Target: a membrane protein from Nitrobacteraceae

Target sequence: MALFTVQPTELDRRVAQTIARHTNAALENVTETLTWGADEHVLFAAAVAWWLHSRRRDPPQRRYGDHILATTIVSTVLPHVLKKLVNQERPDRETAIGHKNGIPVSGRRLDAFPSGHAVHIGALASAASLLPGGQRRIAWALSGLLVTTRVVLLAHWVSDVAAGLAIGAITERLLRPFTLRPPSRPPRVRRRSPRRKEKITF

Starting nanobody (VHH), with each chain numbered sequentially: QVQLQESGGGLVQAGGSLRLSCAASGSLSSDDTMGWYRQAPGKEREFVAAIDSDGGADYADSVKGRFTISRDNAKNTVYLQMNSLKPEDTAVYYCAVKRDYTPYPDYWGQGTQVTVSS

The predicted pose of the binder on its target:
Amino acid sequence: MALFTVQPTELDRRVAQTIARHTNAALENVTETLTWGADEHVLFAAAVAWWLHSRRRDPPQRRYGDHILATTIVSTVLPHVLKKLVNQERPDRETAIGHKNGIPVSGRRLDAFPSGHAVHIGALASAASLLPGGQRRIAWALSGLLVTTRVVLLAHWVSDVAAGLAIGAITERLLRPFTLRPPSRPPRVRRRSPRRKEKITF
Amino acid sequence: QVQLQESGGGLVQAGGSLRLSCAASGSLSSDDTMGWYRQAPGKEREFVAAIDSDGGADYADSVKGRFTISRDNAKNTVYLQMNSLKPEDTAVYYCAVKRDYTPYPDYWGQGTQVTVSS
């Protein structure tokens, strides 16, 4: 039983209607193929692969792998919970459909908020902010591309995508202290005065 | 920008000890992790140790129990106490700073040579 009903904004409707008027079968086919990059099962498998690869790496990289896996797990669960709390009709039920065969095929009628793909992408994009510049930029470019597929397919309103990205990013940030911190300092052993050490300097 | 100045390197006999220091200057936040990497001739640069501002520390498996990293937050200085040194520890040791929770350093020092003779 949902606790809230959320209506799309006027901007959401304008964007969805514009997409519906300008879409065609070729665009929909390409976008449906691309959106698989944001599928929760694909992203989970990728996270497991990254985690396995990280086992051979130094402790900071191992913890980053742990973090990616944990973030992906929470990003899988959280949208399913939120969708049960909030009713919102998907755009492909409200537009004159330029979708495949004119039939709305995304999700359930009332589970538009938030975009689960966007939660995943937001979390991973936020995690990518910790990567070197080149990797970070590629990850963000892919994130932008993948999240746009949800709007183009009329599966989610723009605001659902924005909310999903924010929820994902916040989730990732909240997980950082639990997954990325070095282990606790060992108990202090009271130190006797250190013996003088010979040091040779070049 | 952060500037890193290493000191304390040198030549030492196997079984000996050295203490490396690295002073950081510039805009360093309290969330930054400071640490040490090393690069032996013909090998890739490898992680040695890192410490966050709360004293949480990581060590490479090859140095656990022999090396101790410590940090003086007031001076923005990190120390690496290297005990029971082996010839395999011979390398250029680099100080590094990782911003926030990053798995890779953003800033590097010039490096200091540590040579362990048999």

All structures and binding outcomes here are computed predictions, and none comes from an experiment.

## Variant 1: position 106

Problem: What does p.Asp106Ala, in the binder's CDR3, do to the starting design?

Solution: Predicted binding stays about the same. Neither aspartate nor alanine keeps a steady contact with the target, so the charge appears dispensable, although the binder shifts its pose. The starting sequence remains the working design.

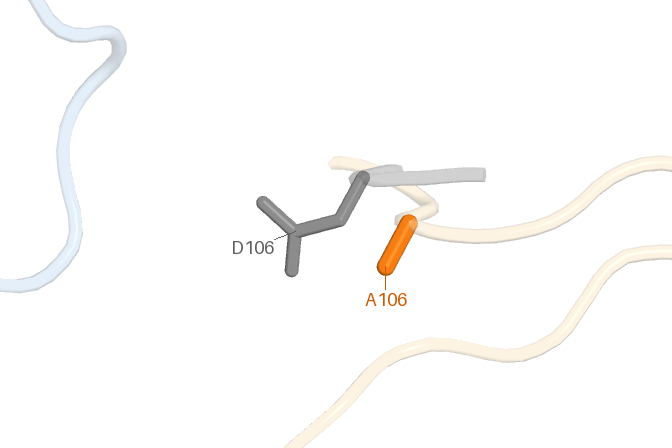
The site of p.Asp106Ala, with the old side chain gray and the new one orange; target residues, blue in close-ups, are too distant to be drawn here. Dashes in these pictures mark polar contacts in a single prediction; some don't hold up in repeat predictions, and the text doesn't count them.

## Variant 2: position 101

Problem: How does p.Tyr101Ile in CDR3 fare?

Solution: It is predicted to bind worse and is dropped. The tyrosine lies against target Arg176, Pro177 and Leu180, whereas the isoleucine variant cannot be placed reliably. A short, branched side chain probably cannot cover this patch as a broad ring does.

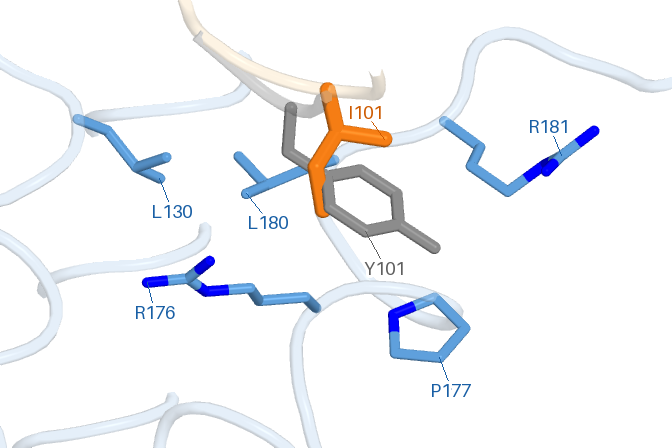
The change p.Tyr101Ile beside target Leu130, Arg176, Pro177, Leu180 and Arg181.

## Variant 3: position 55

Problem: What follows from p.Gly55Trp in CDR2?

Solution: The change is computed to be unfavorable, so glycine stays. Gly55 only grazes target Arg185, and with tryptophan no dependable pose emerges. The loop may lack room for an indole, or may need a backbone shape that glycine adopts easily.

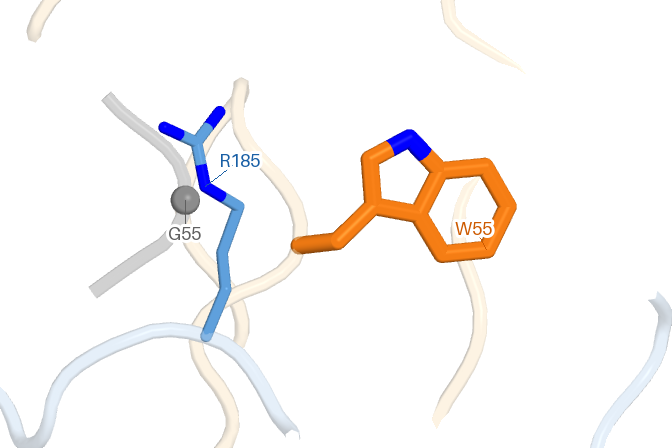
The change p.Gly55Trp with target Arg185.

## Variant 4: positions 56 and 102

Problem: What happens when CDR2 and CDR3 change together in p.Gly56Asn/p.Thr102Ser?

Solution: The pair comes out ahead in the prediction and enters the working design. Gly56 hardly reaches target Pro182, Pro183 and Arg185, while asparagine rests against Pro182, Pro183 and Ser184 of that loop. At binder position 102, threonine's packing against target Leu130 dwindles to a light touch with serine. The added CDR2 contact is a plausible source of the gain, but the two effects cannot be separated here.

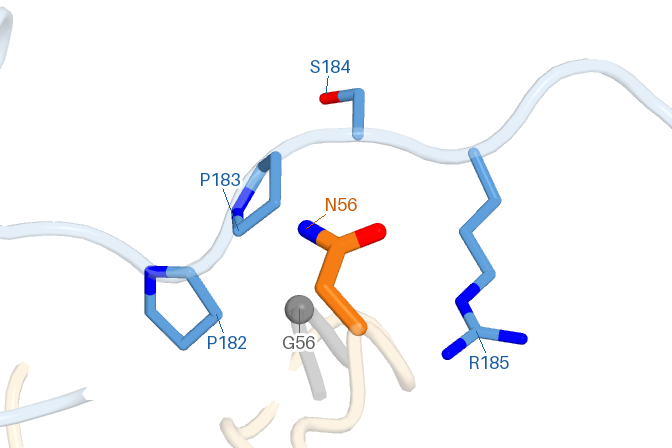
The change p.Gly56Asn along target Pro182, Pro183, Ser184 and Arg185.

## Variant 5: position 58

Problem: How does the complex respond to p.Asp58Tyr in the binder's CDR2?

Solution: The change is predicted to destabilize it severely and is discarded. Binder Asp58 sits against target Pro59 and Pro182 and forms a salt bridge with target Arg63. With tyrosine, the binder finds no convincing placement. Loss of the charge pair, crowding by the ring, or both could be responsible.

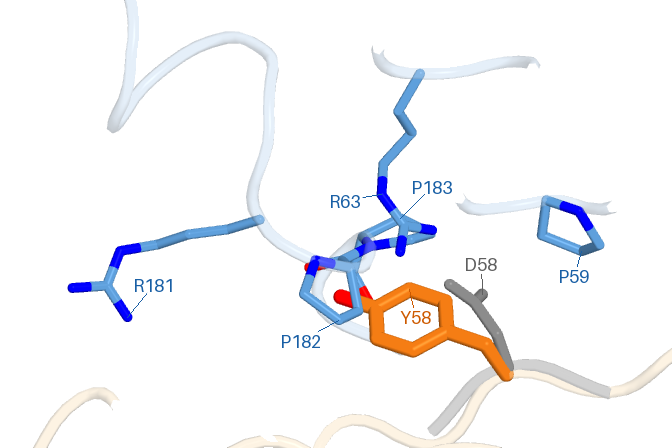
The p.Asp58Tyr variant laid onto the earlier pose, with target Pro59, Arg63, Arg181, Pro182 and Pro183.

## Variant 6: position 103

Problem: What is the effect of p.Pro103Val in CDR3?

Solution: The modelled interaction is about as strong as before, and proline is retained. Pro103 contacts target Pro60 and Tyr64 and makes a backbone hydrogen bond to target Gln61. In a shifted pose, valine meets target Tyr64 and Leu130, bonding backbone to backbone with the latter. Binder Lys98 also comes near the like-charged target Arg63. These gains and losses may roughly cancel.

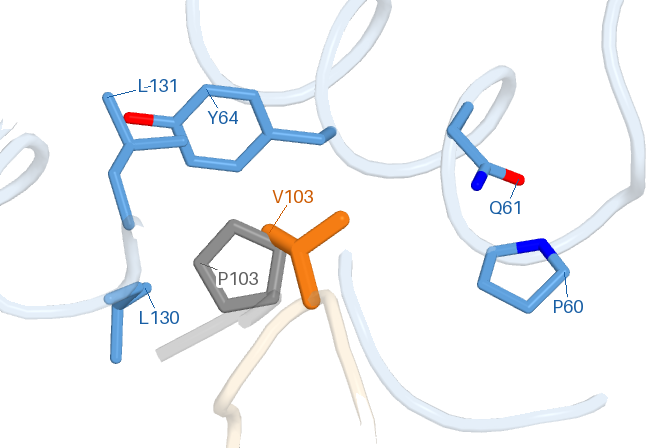
The change p.Pro103Val among target Pro60, Gln61, Tyr64, Leu130 and Leu131.

## Variant 7: positions 31 and 101

Problem: What comes of p.Asp31Trp/p.Tyr101Trp, which puts tryptophan in both CDR1 and CDR3?

Solution: The prediction is roughly a tie, and neither change is kept. Binder Asp31 has no lasting contact, and Trp31 merely brushes target Arg181. Like the tyrosine, Trp101 covers target Arg176, Pro177, Leu180 and Arg181. It adds target Leu130 but lacks the tyrosine's hydrogen bond to Arg181. Another aromatic ring thus seems tolerated, though it is not tested alone.

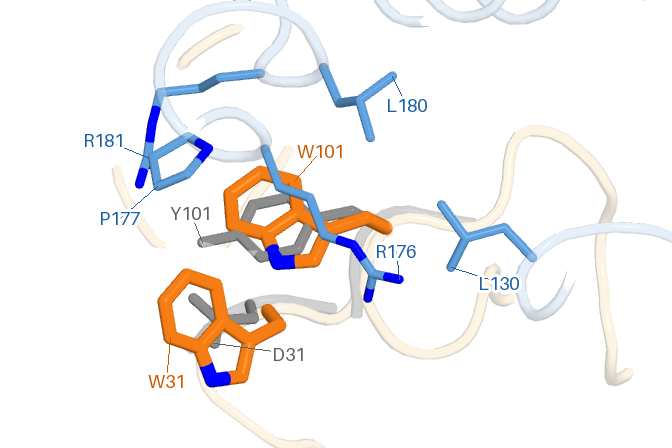
A view of p.Asp31Trp/p.Tyr101Trp with target Leu130, Arg176, Pro177, Leu180 and Arg181.

## Variant 8: position 56

Problem: How does p.Asn56Leu in CDR2 compare with the working design?

Solution: It is predicted to bind better and becomes the new working design. Asparagine lies against target Pro182, Pro183 and Ser184, and leucine against Pro182 and Ser184. Since leucine reaches no new residue, the gain may lie in the kind of contact: a nonpolar side chain suits a proline ring and, unlike an amide, gives up no hydrogen bonds to water on burial.

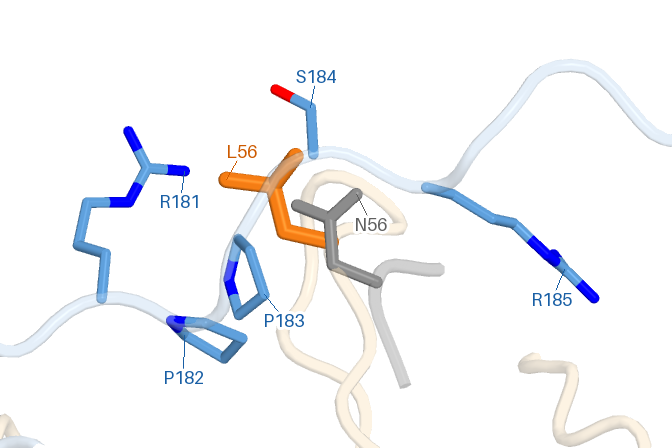
The change p.Asn56Leu beside the target stretch from Arg181 to Arg185.

## Variant 9: position 56

Problem: What does p.Leu56Gly, which returns CDR2 to its starting sequence, do?

Solution: The modelled interaction gets weaker, so leucine stays. Its packing against target Pro182 and Ser184 gives way to faint contact with Pro182, Pro183 and Ser184. Binder framework residue Phe47 also loses a backbone hydrogen bond to target Asp58, and binder Asp58 loses contact with target Pro183. With binder Ser102 held constant, this variant isolates leucine's advantage over glycine.

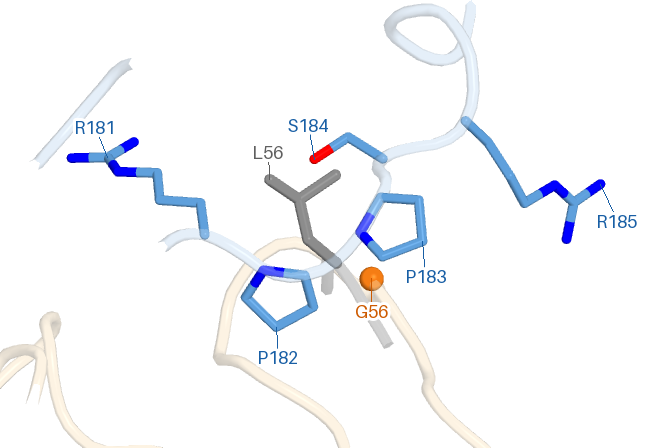
The change p.Leu56Gly with target residues Arg181 through Arg185.

## Variant 10: position 102

Problem: Where does p.Ser102Trp in CDR3 leave the design?

Solution: It comes out far behind in the prediction, and serine is kept. Ser102 hydrogen-bonds to the backbone of target Leu130 in the working design, while the tryptophan variant has no reliable binding mode. The site accommodates serine or threonine, so the indole probably overfills it as well as removing the hydroxyl.

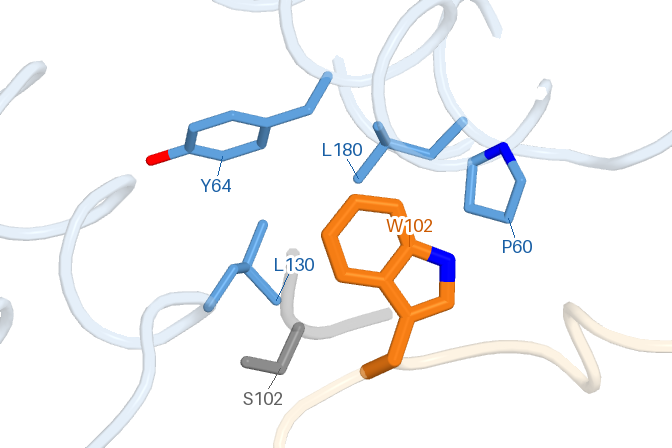
The change p.Ser102Trp near target Pro60, Tyr64, Leu130 and Leu180.

## Variant 11: position 103

Problem: How does p.Pro103Val in CDR3 behave now that the binder carries Leu56?

Solution: It is again computed to be about neutral and is not adopted. Valine keeps the contact with target Tyr64 and trades proline's contacts with target Pro60 and Gln61 for packing and a backbone hydrogen bond at target Leu130. Binder Tyr101 gains contact with that leucine, but binder Ser102 loses its hydrogen bond there. The exchange appears to be an even one.

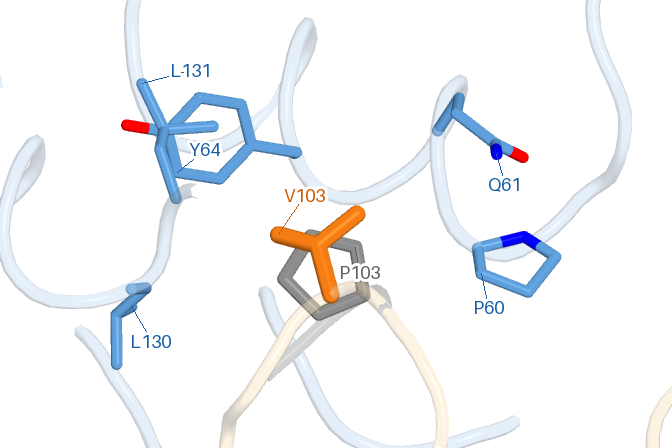
The change p.Pro103Val with target Pro60, Gln61, Tyr64, Leu130 and Leu131.

## Variant 12: position 56

Problem: What results from p.Leu56His in CDR2?

Solution: Histidine is predicted to bind worse, and the working design keeps leucine. Histidine contacts target Pro183 as well as Pro182 and Ser184, and binder Pro103 gains contact with target Leu130, so the contacts alone do not explain the loss. A rigid, polar ring may suit this proline-rich loop less well than leucine does.

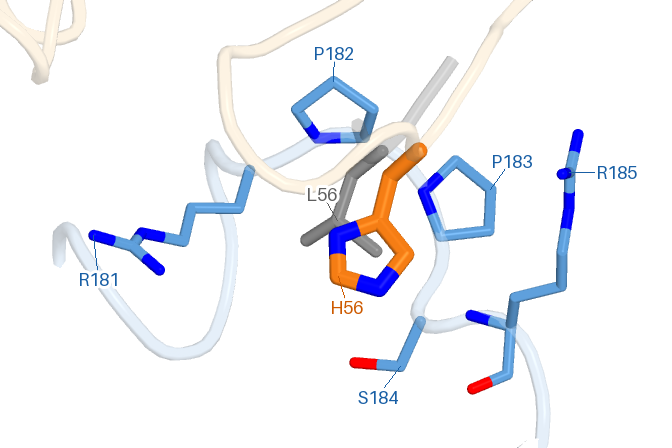
The change p.Leu56His alongside target Arg181, Pro182, Pro183, Ser184 and Arg185.

## Variant 13: position 100

Problem: What happens when p.Asp100Gln removes a negative charge from CDR3?

Solution: The change is predicted to stabilize the complex and is carried forward. Asp100 pairs with target Arg176 in the starting model but has no steady partner in the working design, and glutamine only skims target Leu130. The benefit may come through its neighbours: binder Arg99 and Tyr101 now rest against Leu130, and Arg99 hydrogen-bonds to its backbone. Meanwhile, binder Asp58 and Pro103 lose contact with target Pro183 and Pro60, respectively.

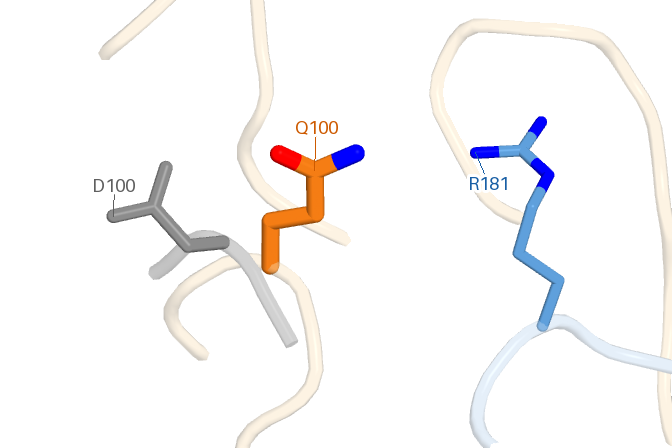
The change p.Asp100Gln with target Arg181.

## Variant 14: position 101

Problem: How does the design fare with p.Tyr101Leu in CDR3?

Solution: The modelled interaction gets much weaker, and tyrosine remains. Its ring spans target Leu130, Arg176, Pro177 and Leu180, while the leucine variant yields no trustworthy pose. Together with the isoleucine and tryptophan variants, this suggests that the patch calls for a large aromatic surface and that hydrophobicity alone is not enough.

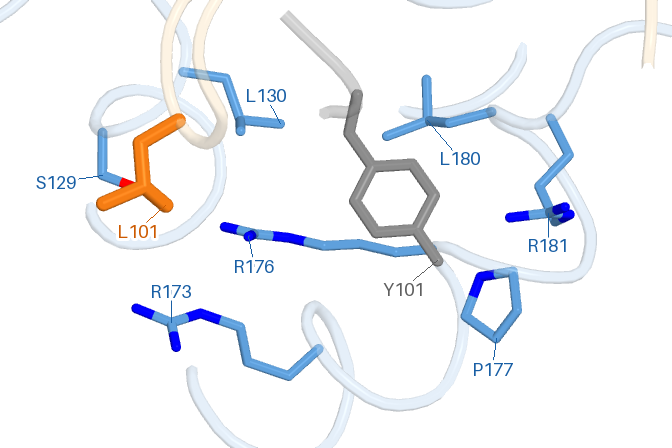
The p.Tyr101Leu variant laid onto the earlier pose, with target residues including Leu130, Arg176, Pro177 and Leu180.

## Variant 15: position 103

Problem: What does p.Pro103Met in CDR3 bring?

Solution: It is computed to be strongly unfavorable and is rejected. Proline contacts target Gln61, Tyr64 and Leu130, with a backbone hydrogen bond to Gln61. Methionine meets target Pro60, Gln61 and Tyr64 without that bond, the pose moves, and binder Arg99 loses its packing against target Leu130 and its hydrogen bonds to the backbone of Ser129 and Leu130. Since valine is tolerated, methionine's length is a likelier cause than the loss of proline's ring.

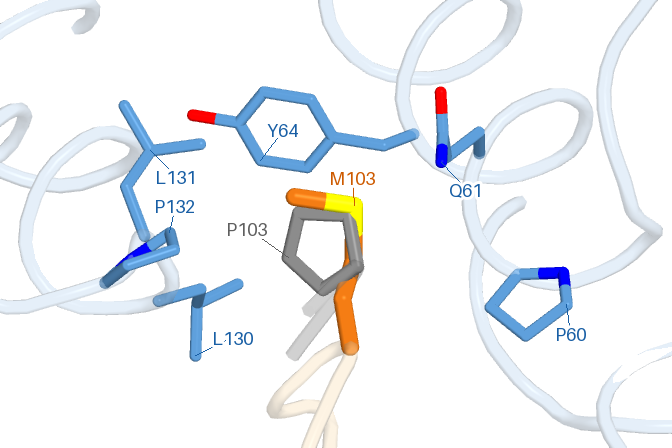
The change p.Pro103Met among target Pro60, Gln61, Tyr64, Leu130, Leu131 and Pro132.

## The final design

The best design overall carries p.Gly56Leu/p.Asp100Gln/p.Thr102Ser. It is predicted to bind far better than the starting nanobody, with moderate confidence in the modelled interface.

Final nanobody: QVQLQESGGGLVQAGGSLRLSCAASGSLSSDDTMGWYRQAPGKEREFVAAIDSDGLADYADSVKGRFTISRDNAKNTVYLQMNSLKPEDTAVYYCAVKRQYSPYPDYWGQGTQVTVSS

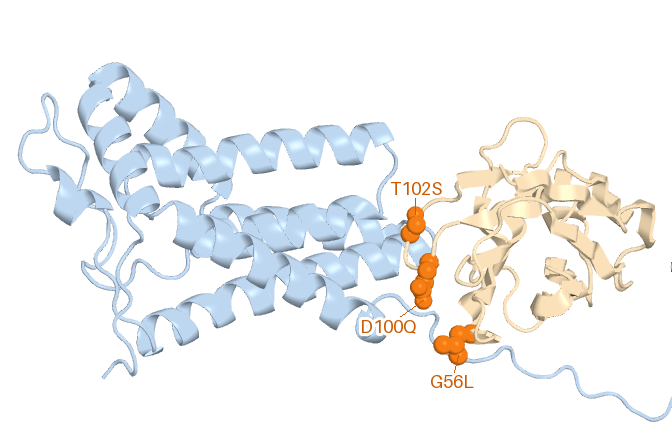
The whole final complex, with the target pale blue, the binder pale orange and the side chains that differ from the start as orange spheres.

## What this target wants from a binder

In CDR2, the predictions favor nonpolar leucine at position 56, against the target loop around Pro182, and aspartate at 58, paired with target Arg63. Binder Asp54 forms another salt bridge with target Arg181, and framework Phe47 covers target Asp58, Pro59 and Pro60, though neither binder position is varied.

In CDR3, they favor an aromatic ring at 101, over target Arg176, Pro177 and Leu180, a small hydroxyl side chain at 102, and compact proline or valine at 103, against target Tyr64. Neutral glutamine is preferred to aspartate at 100, possibly because it lets binder Arg99 and Tyr101 settle onto target Leu130.

The predictions argue against tryptophan at binder positions 55 and 102, glycine or histidine at 56, tyrosine at 58, leucine or isoleucine at 101, and methionine at 103.